The site on DNA polymerase III subunit chi from Pacificimonas poses a mixed chemical problem: aromatic and other nonpolar side chains lie among acidic ones, across both helices and loops. A binder has to cover the greasy parts without stranding charged groups away from water or a partner.

Target sequence: MDVGFYHCTRSSPETVVPQLAEKAMAANYRLLVRVAGPEEAGRLDELLWNYRADSFLPHGVAGVGDEDARQPLLISTDFSPVNDATLAISMSQGLPFGEAKFDRVLLLFDGSDEEETRRARGHWRAVAEREDVSRTYWQQMERGWSKSA

Starting design, a 70-residue minibinder: MMEEVQKLIKEILEQEEFHKKLEKNKGEFTEEVENYILEFLKKKGVKNPEVIEDVLLYLKTYSRHIKRKQ

Structure prediction before any mutation:
Amino acid sequence: MDVGFYHCTRSSPETVVPQLAEKAMAANYRLLVRVAGPEEAGRLDELLWNYRADSFLPHGVAGVGDEDARQPLLISTDFSPVNDATLAISMSQGLPFGEAKFDRVLLLFDGSDEEETRRARGHWRAVAEREDVSRTYWQQMERGWSKSA
Amino acid sequence: MMEEVQKLIKEILEQEEFHKKLEKNKGEFTEEVENYILEFLKKKGVKNPEVIEDVLLYLKTYSRHIKRKQ
């Protein structure tokens, strides 16, 4: 499992999700986006429908309808890949440990928030102890991302 | 093909008649709404069953999103 740590310094993690999701979907990933609860799910749901004036990302919210398994991107409050997701995007909810296996996980954190940064650094150190995980670190630039570790 | 499906959905969302039918059905993705979409795709010459299924799926999810905002 490959884990990318995305250090957000120019925009909030939530606003970065659509851009990373669009690139992952173009690379033929099916996605799960992990959120803390219904409020966060609702905000992200609206953000993905209104991502750009002339664009949207097809998606569903887990448990809202009867088509979750068919969605190319599923917003969920756990790491259960009911849509056969192979890539997960996570923010403040950390990393999947144990039961769900993804090819790739993107952990986004707000660099201006000391608590989020501390939690992300804790996850960075913890995955070093796992033999089944490789990690990379991405620094947000004015445009795009730079790999720094 | 995601790009073809997204283009077709944009075209359907631009149709006043689609929104009128959806509102008539109280935001529900009924057989009447589904048949409108199928006829629209037929008139556009869309025959690929995977494209048709994706258009129906994404518009069903969209209709639920709009209904929840009302």

Every structure and effect on binding below is computed, so each is a plausible estimate rather than a measurement. Residues belong to the binder unless marked as the target's.

## Variant 1: N35D+E53D+K69Q

With N35D+E53D+K69Q, predicted binding is about unchanged. Position 35, in helix 3, has no steady target contact either way. In helix 4, the shorter D53 and neutral Q69 give up salt bridges to target R70 and E46, which suggests these pairs add little here. The starting design stays.

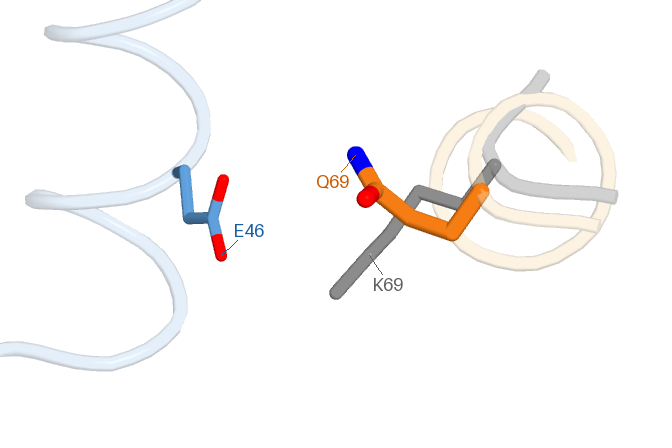
K69Q beside target E46, with the old side chain gray, the new one orange and target residues blue. Dashes in these pictures mark polar contacts in a single prediction; the discussion ignores those that don't recur across predictions.

## Variant 2: I9L+Y62H

I9L+Y62H leaves a much weaker predicted binder. Beforehand, I9 in helix 1 rests on target F56, and Y62 in helix 4 on target W49. The variant cannot be placed reliably, so its contacts are unknown; a differently branched chain and a smaller, more polar ring may fit these aromatics poorly.

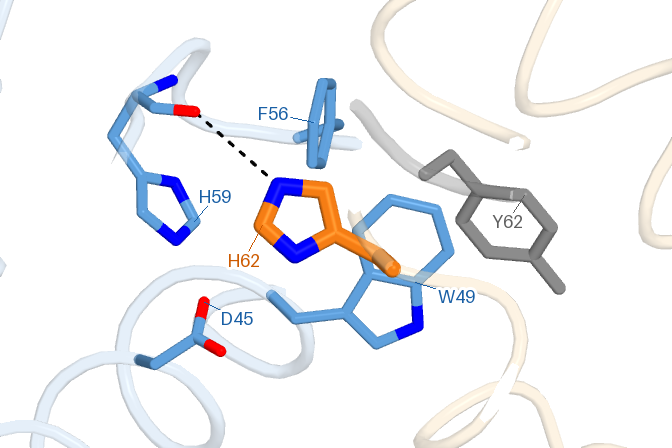
Y62H with target D45, W49, F56 and H59.

## Variant 3: M2F+T61Q+H65Y

The expected effect of M2F+T61Q+H65Y on affinity is strongly beneficial. In helix 1, F2 keeps methionine's contact with target P58 and adds target M25. In helix 4, Q61 retains target W49 and Q71, while trading a hydrogen bond to target E67 for one to the backbone of target H59. Y65 still lies against target E46 and W49, but hydrogen-bonds to target E46 and N50 instead of D45.

Elsewhere, E3 and L13 gain packing, while E53 and K60 lose salt bridges. The larger side chains probably fill the interface better, though no single edit can be credited. All three carry forward in the new best design so far.

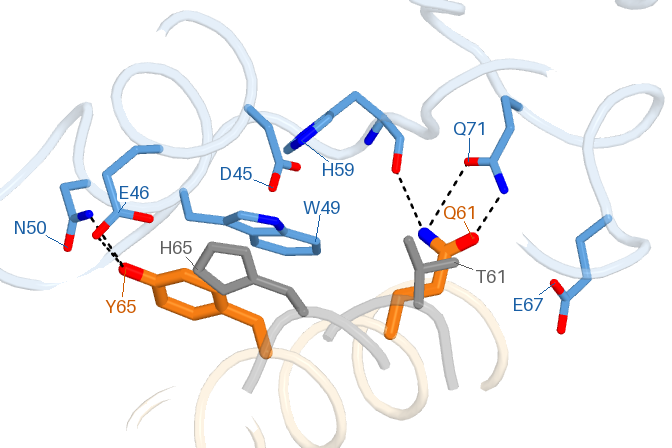
H65Y and T61Q with target D45, E46, W49, N50, H59, E67 and Q71.

## Variant 4: M1L+E3I+Y58V

Set against the best design so far, M1L+E3I+Y58V is predicted to fall far short. Position 1 loses its backbone hydrogen bond to target N28, and position 3 its contact with target A26. In helix 4, V58 keeps target F56 and P58 and gains W49, but loses tyrosine's contact with target P72. Valine may be too short to span this patch.

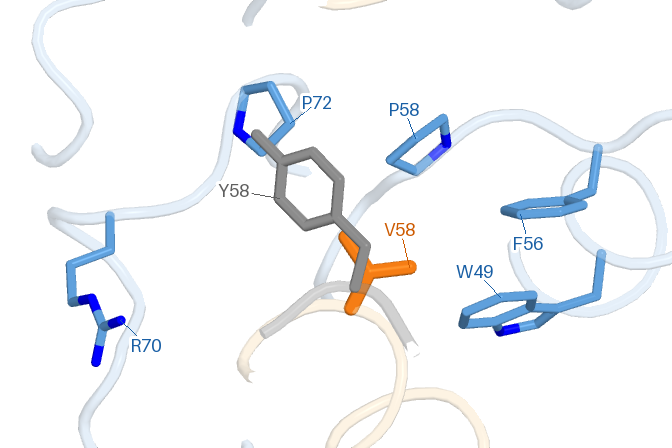
Y58V with target W49, F56, P58, R70 and P72.

## Variant 5: E14D+K69Q

Modelled here is E14D+K69Q, which appears to impair binding. D14 withdraws a negative charge from near target D54, which ought to help, while Q69 loses the salt bridge to target E46. Packing by E3 on target A26 and Y58 on target F56 also disappears. K69Q is tolerated in variant 1, on a different background, so the lost bridge is an uncertain explanation.

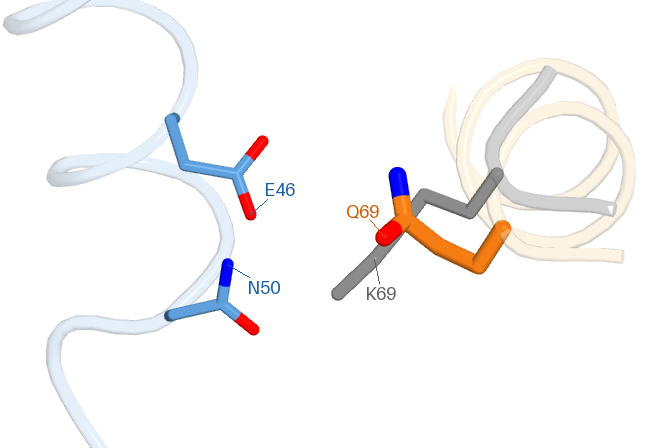
K69Q with target E46 and N50.

## Variant 6: R64L+K69M

With R64L+K69M, computed binding suffers greatly. L64 touches target V64 where arginine had no steady partner, but M69 cannot pair with target E46. The binder shifts, taking E3 off target A26 and L13 off target F56. Removing positive charges from helix 4 may be costly beside such an acidic surface.

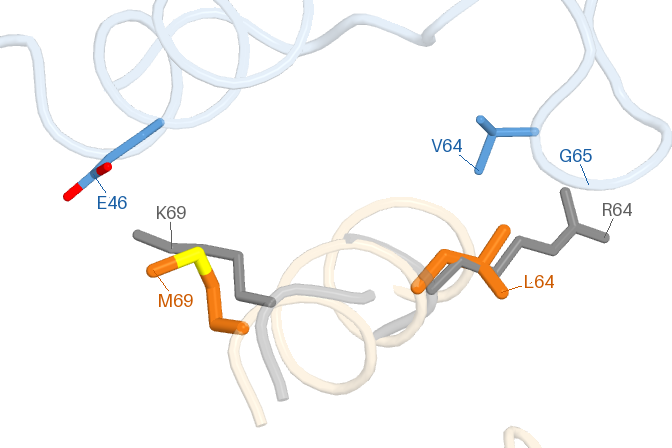
R64L and K69M with target E46, V64 and G65, the old binder laid onto the new pose.

## Variant 7: M1D+Y65R

M1D+Y65R makes for a far weaker binder in the prediction. D1 loses the backbone hydrogen bond to target N28. R65 still meets target W49 but lacks tyrosine's hydrogen bonds to target E46 and N50, and the pose moves. Positive charge seems no substitute for the phenol ring, although M1D may share the blame.

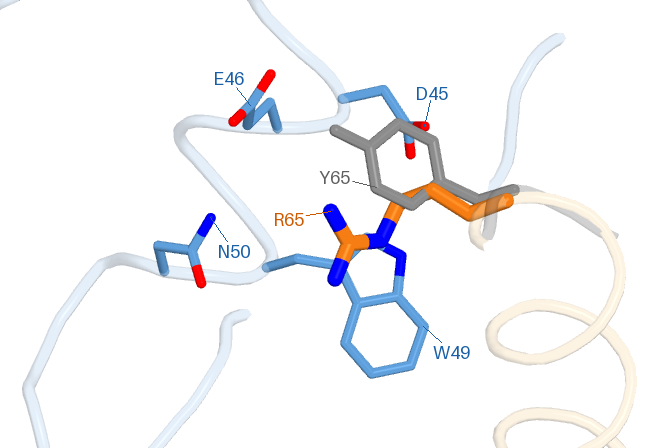
Y65R with target D45, E46, W49 and N50, the old binder laid onto the new pose.

## Variant 8: Q6A+R64L

The predicted effect of Q6A+R64L on affinity is detrimental. Q6, in helix 1, hydrogen-bonds to the backbone of target F56 and touches target P58; alanine only rests against target F56. L64 again meets target V64, and the binder shifts, shedding the same contacts as in variant 6. Either edit could be responsible.

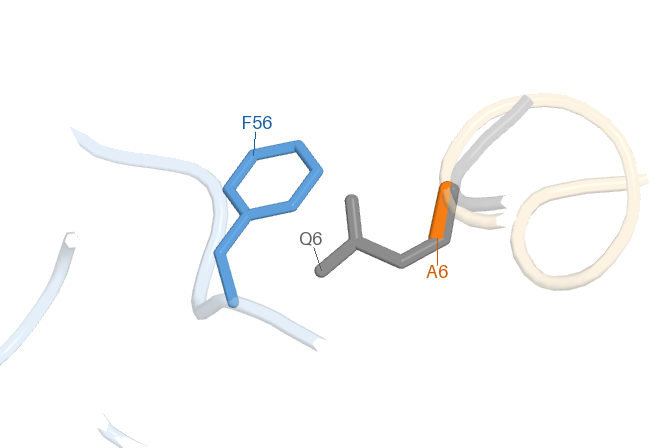
Q6A with target F56, the old binder laid onto the new pose.

## Variant 9: Q6F+I9E

Compared with the best design so far, Q6F+I9E is predicted to do far worse. No dependable pose emerges. Phenylalanine cannot supply glutamine's hydrogen bond to the backbone of target F56, and glutamate puts a charge where I9 covered that residue, so both edits plausibly hurt.

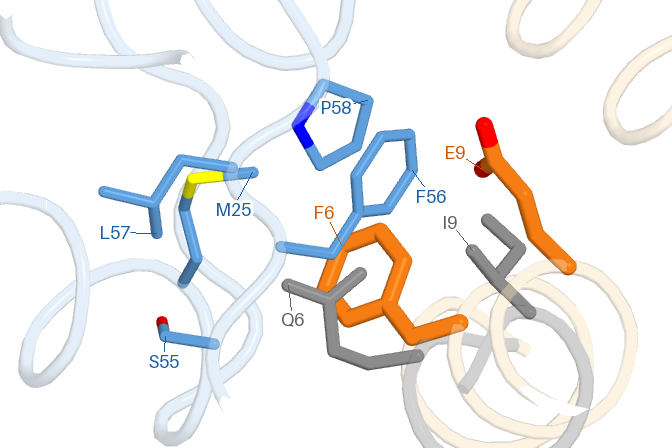
Q6F and I9E with target M25, S55, F56, L57 and P58.

## Variant 10: L57W+Y65F

When L57W+Y65F is modelled, it appears to weaken binding severely. The binder's placement becomes uncertain. Tryptophan may crowd the space where L57, in helix 4, lies against target E67 and R70, while F65 lacks the hydroxyl for hydrogen bonding to target E46 and N50. These effects cannot be separated.

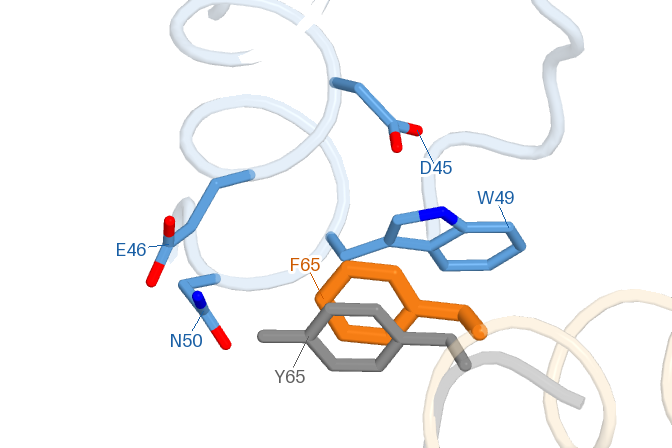
Y65F with target D45, E46, W49 and N50.

## Variant 11: Q61T+Y65I+K69Y

With Q61T+Y65I+K69Y, predicted binding drops sharply. There is no trustworthy pose to inspect, but the edits remove the side chains that link helix 4 to target H59, N50 and E46. Threonine at 61 is workable in the starting design, so that reversion alone is unlikely to explain the loss of a defined pose.

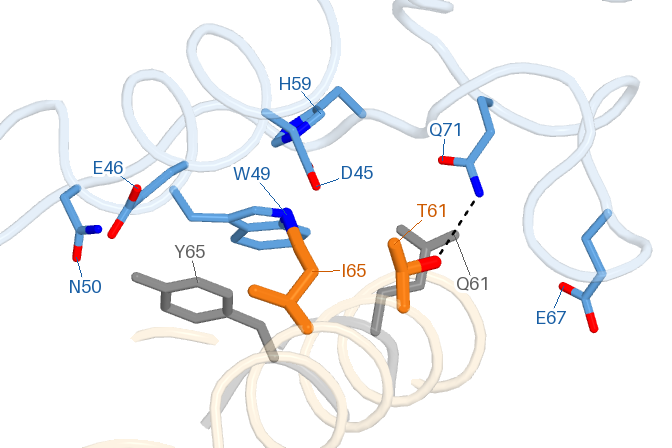
Q61T and Y65I with target D45, E46, W49, N50, H59, E67 and Q71.

## Variant 12: F2N+Q6N

F2N+Q6N is expected to leave a much poorer binder. It finds no clear position on the target. A small polar group replaces the ring that covered target M25 and P58, probably sacrificing nonpolar packing, and N6 has less reach toward the backbone of target F56.

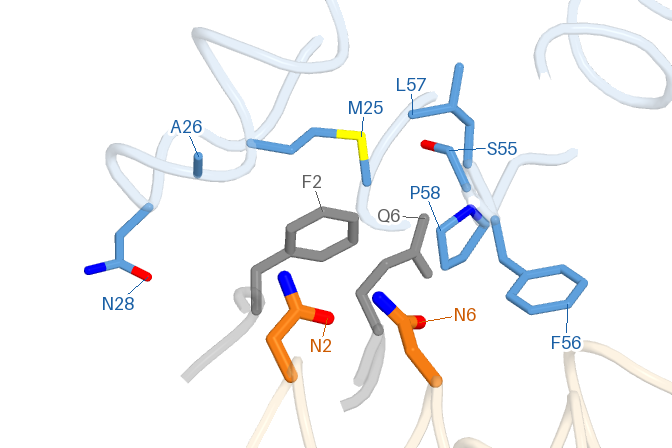
F2N and Q6N with target M25, A26, N28 and S55 through P58.

## Variant 13: F2I+Q6N+S63T

The computed effect of F2I+Q6N+S63T on affinity is unfavorable. I2 keeps target M25 but exchanges target P58 for P72, and E3 leaves target A26. N6 preserves glutamine's contacts, and position 63 has no steady partner before or after. The milder loss than in variant 12 fits a preference for nonpolar character at position 2.

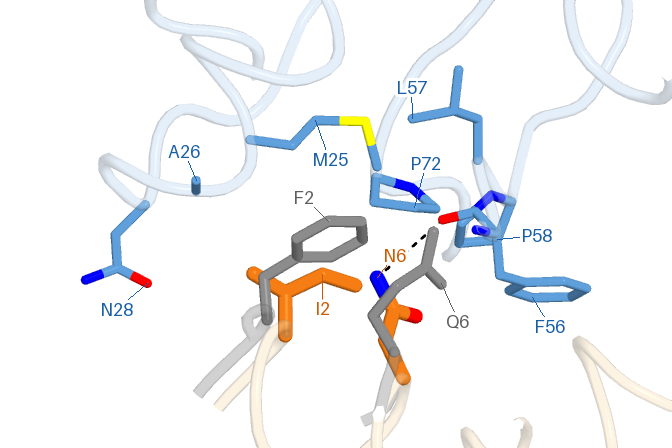
F2I and Q6N with target M25, A26, N28, F56, L57, P58 and P72.

## Variant 14: E3D+L13M+Y62T

Next to the best design so far, E3D+L13M+Y62T is predicted to trail by a wide margin. The original residues touch target A26 (E3), F56 (L13), and W49 and F56 (Y62); their replacements cannot be placed with confidence. As in variant 2, losing Y62 accompanies a large setback, though neither variant isolates it.

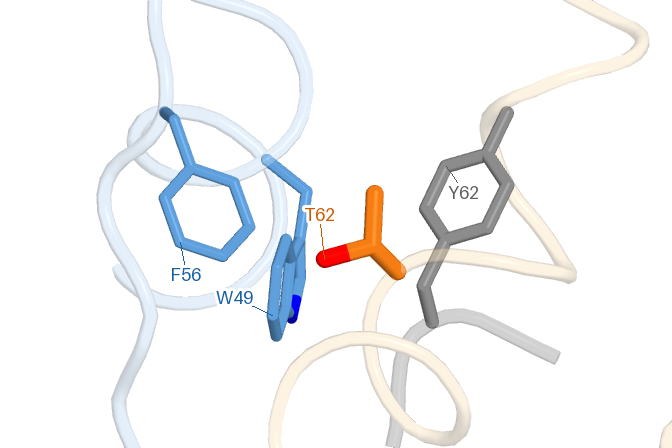
Y62T with target W49 and F56.

## Variant 15: E3W+I66L

Modelled here is E3W+I66L, which appears to enhance binding greatly. W3 keeps the contact with target A26 and extends to target E22, and neighboring F2 now touches both as well. Position 66, in helix 4, makes no steady contact either way.

A broad indole plausibly covers this target helix better than glutamate, while removing a negative charge near target E22, although an indirect contribution from L66 remains possible. Both edits carry forward in the new best design so far.

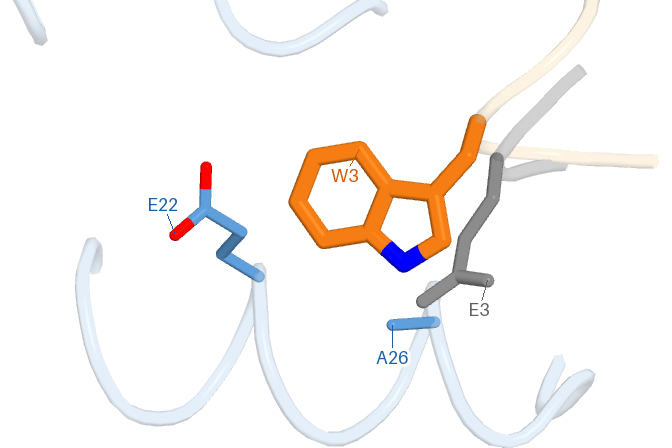
E3W with target E22 and A26.

## Variant 16: L38R+Q61E

With L38R+Q61E, modelled binding is essentially unaffected. Position 38, in helix 3, stays out of steady contact. E61 remains against target W49 but loses the hydrogen bonds to target H59 and Q71 and sits near the like charge of target D66, while K10 gains packing on target D54. The contacts do not readily explain this tolerance, and neither edit is kept.

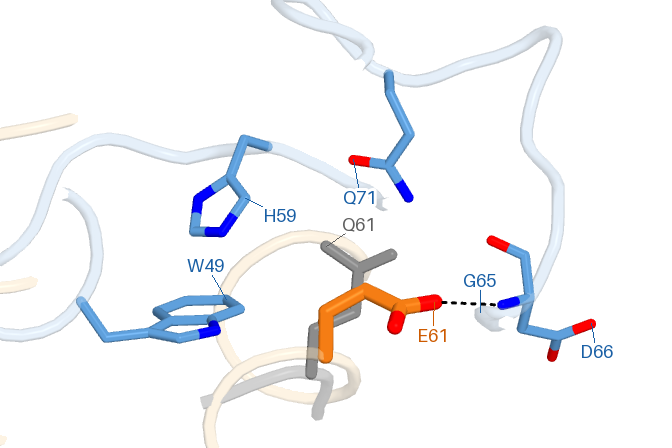
Q61E with target W49, H59, G65, D66 and Q71.

## Variant 17: Y58K+R64H

Y58K+R64H yields a far weaker predicted binder. Its pose is unreliable. Lysine brings a charge to the nonpolar patch of target F56, P58 and P72 that Y58 covered. Histidine, shorter and mostly neutral, is unlikely to keep the salt bridge that R64 makes with target D66 in the best design so far.

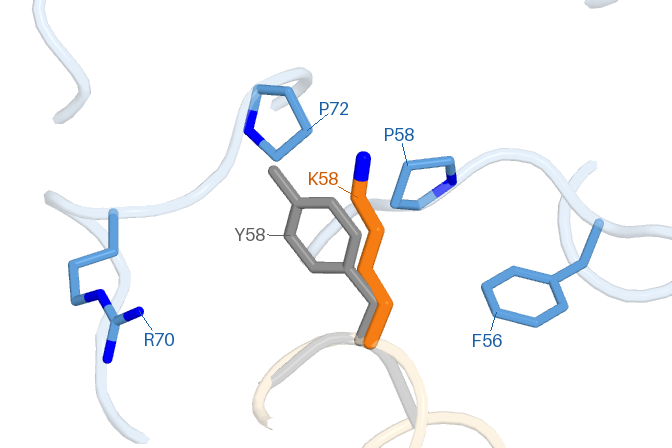
Y58K with target F56, P58, R70 and P72, the variant laid onto the earlier design's pose.

## Variant 18: F2W+Q6N

The expected effect of F2W+Q6N on affinity is strongly detrimental. W2 keeps target M25 and P58, adding target L57 and a hydrogen bond to the backbone of target M25, but loses target E22 and A26. N6 now only grazes the target loop, W3 leaves target E22, and K10 loses its salt bridge to target D54. Since N6 holds its hydrogen bond in variant 13, the bulkier W2 may be disturbing the fit of helix 1.

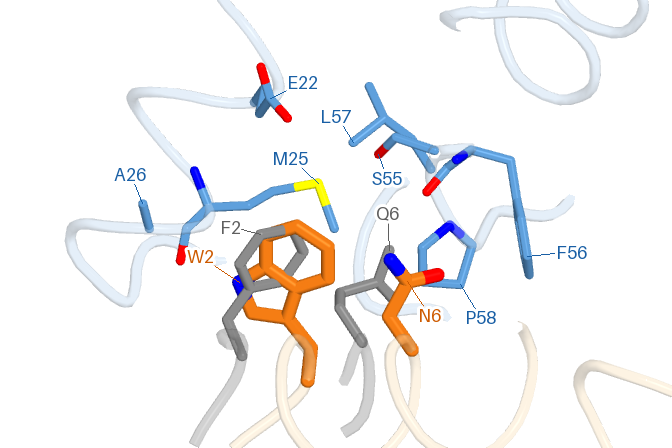
F2W and Q6N with target E22, M25, A26 and S55 through P58.

## What the predictions favor

The best design overall is variant 15, which carries M2F+E3W+T61Q+H65Y+I66L and is predicted to bind far better than the start, with a confidently modelled interface.

Final sequence: MFWEVQKLIKEILEQEEFHKKLEKNKGEFTEEVENYILEFLKKKGVKNPEVIEDVLLYLKQYSRYLKRKQ

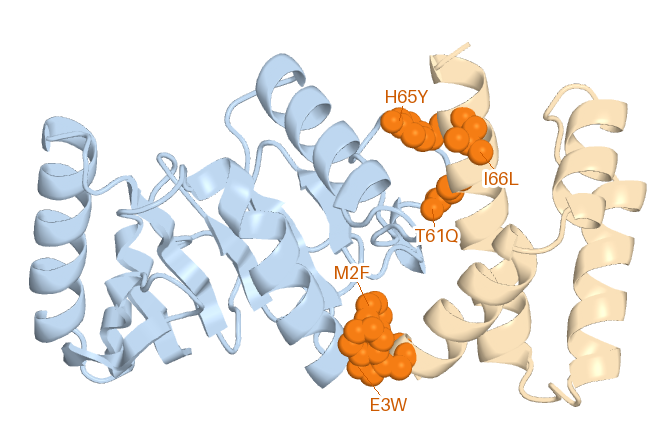
The final complex, target pale blue and binder pale orange, with side chains that differ from the start as orange spheres.

In helix 1, the predictions favor phenylalanine at 2 and tryptophan at 3, together covering target E22, M25, A26 and P58. Glutamine at 6 reaches the backbone of target F56, while nonpolar I9 and L13 lie against that residue. In helix 4, they favor tyrosines at 58, 62 and 65 across target P72, P58, F56 and W49, with Y65 also hydrogen-bonding to target E46 and N50. L57 rests on target E67 and R70, and Q61 adds hydrogen bonds, though glutamate is tolerated there. Around this core, K10, R64, R68 and K69 pair with target D54, D66, D45 and E46, respectively.

Because the edits come in groups, lessons about single positions remain inferences. The predictions argue against replacing the tyrosines, putting charge at 9 or 58, making position 2 polar, smaller or bulkier, and stripping several positive charges from the edge that faces the target's acids.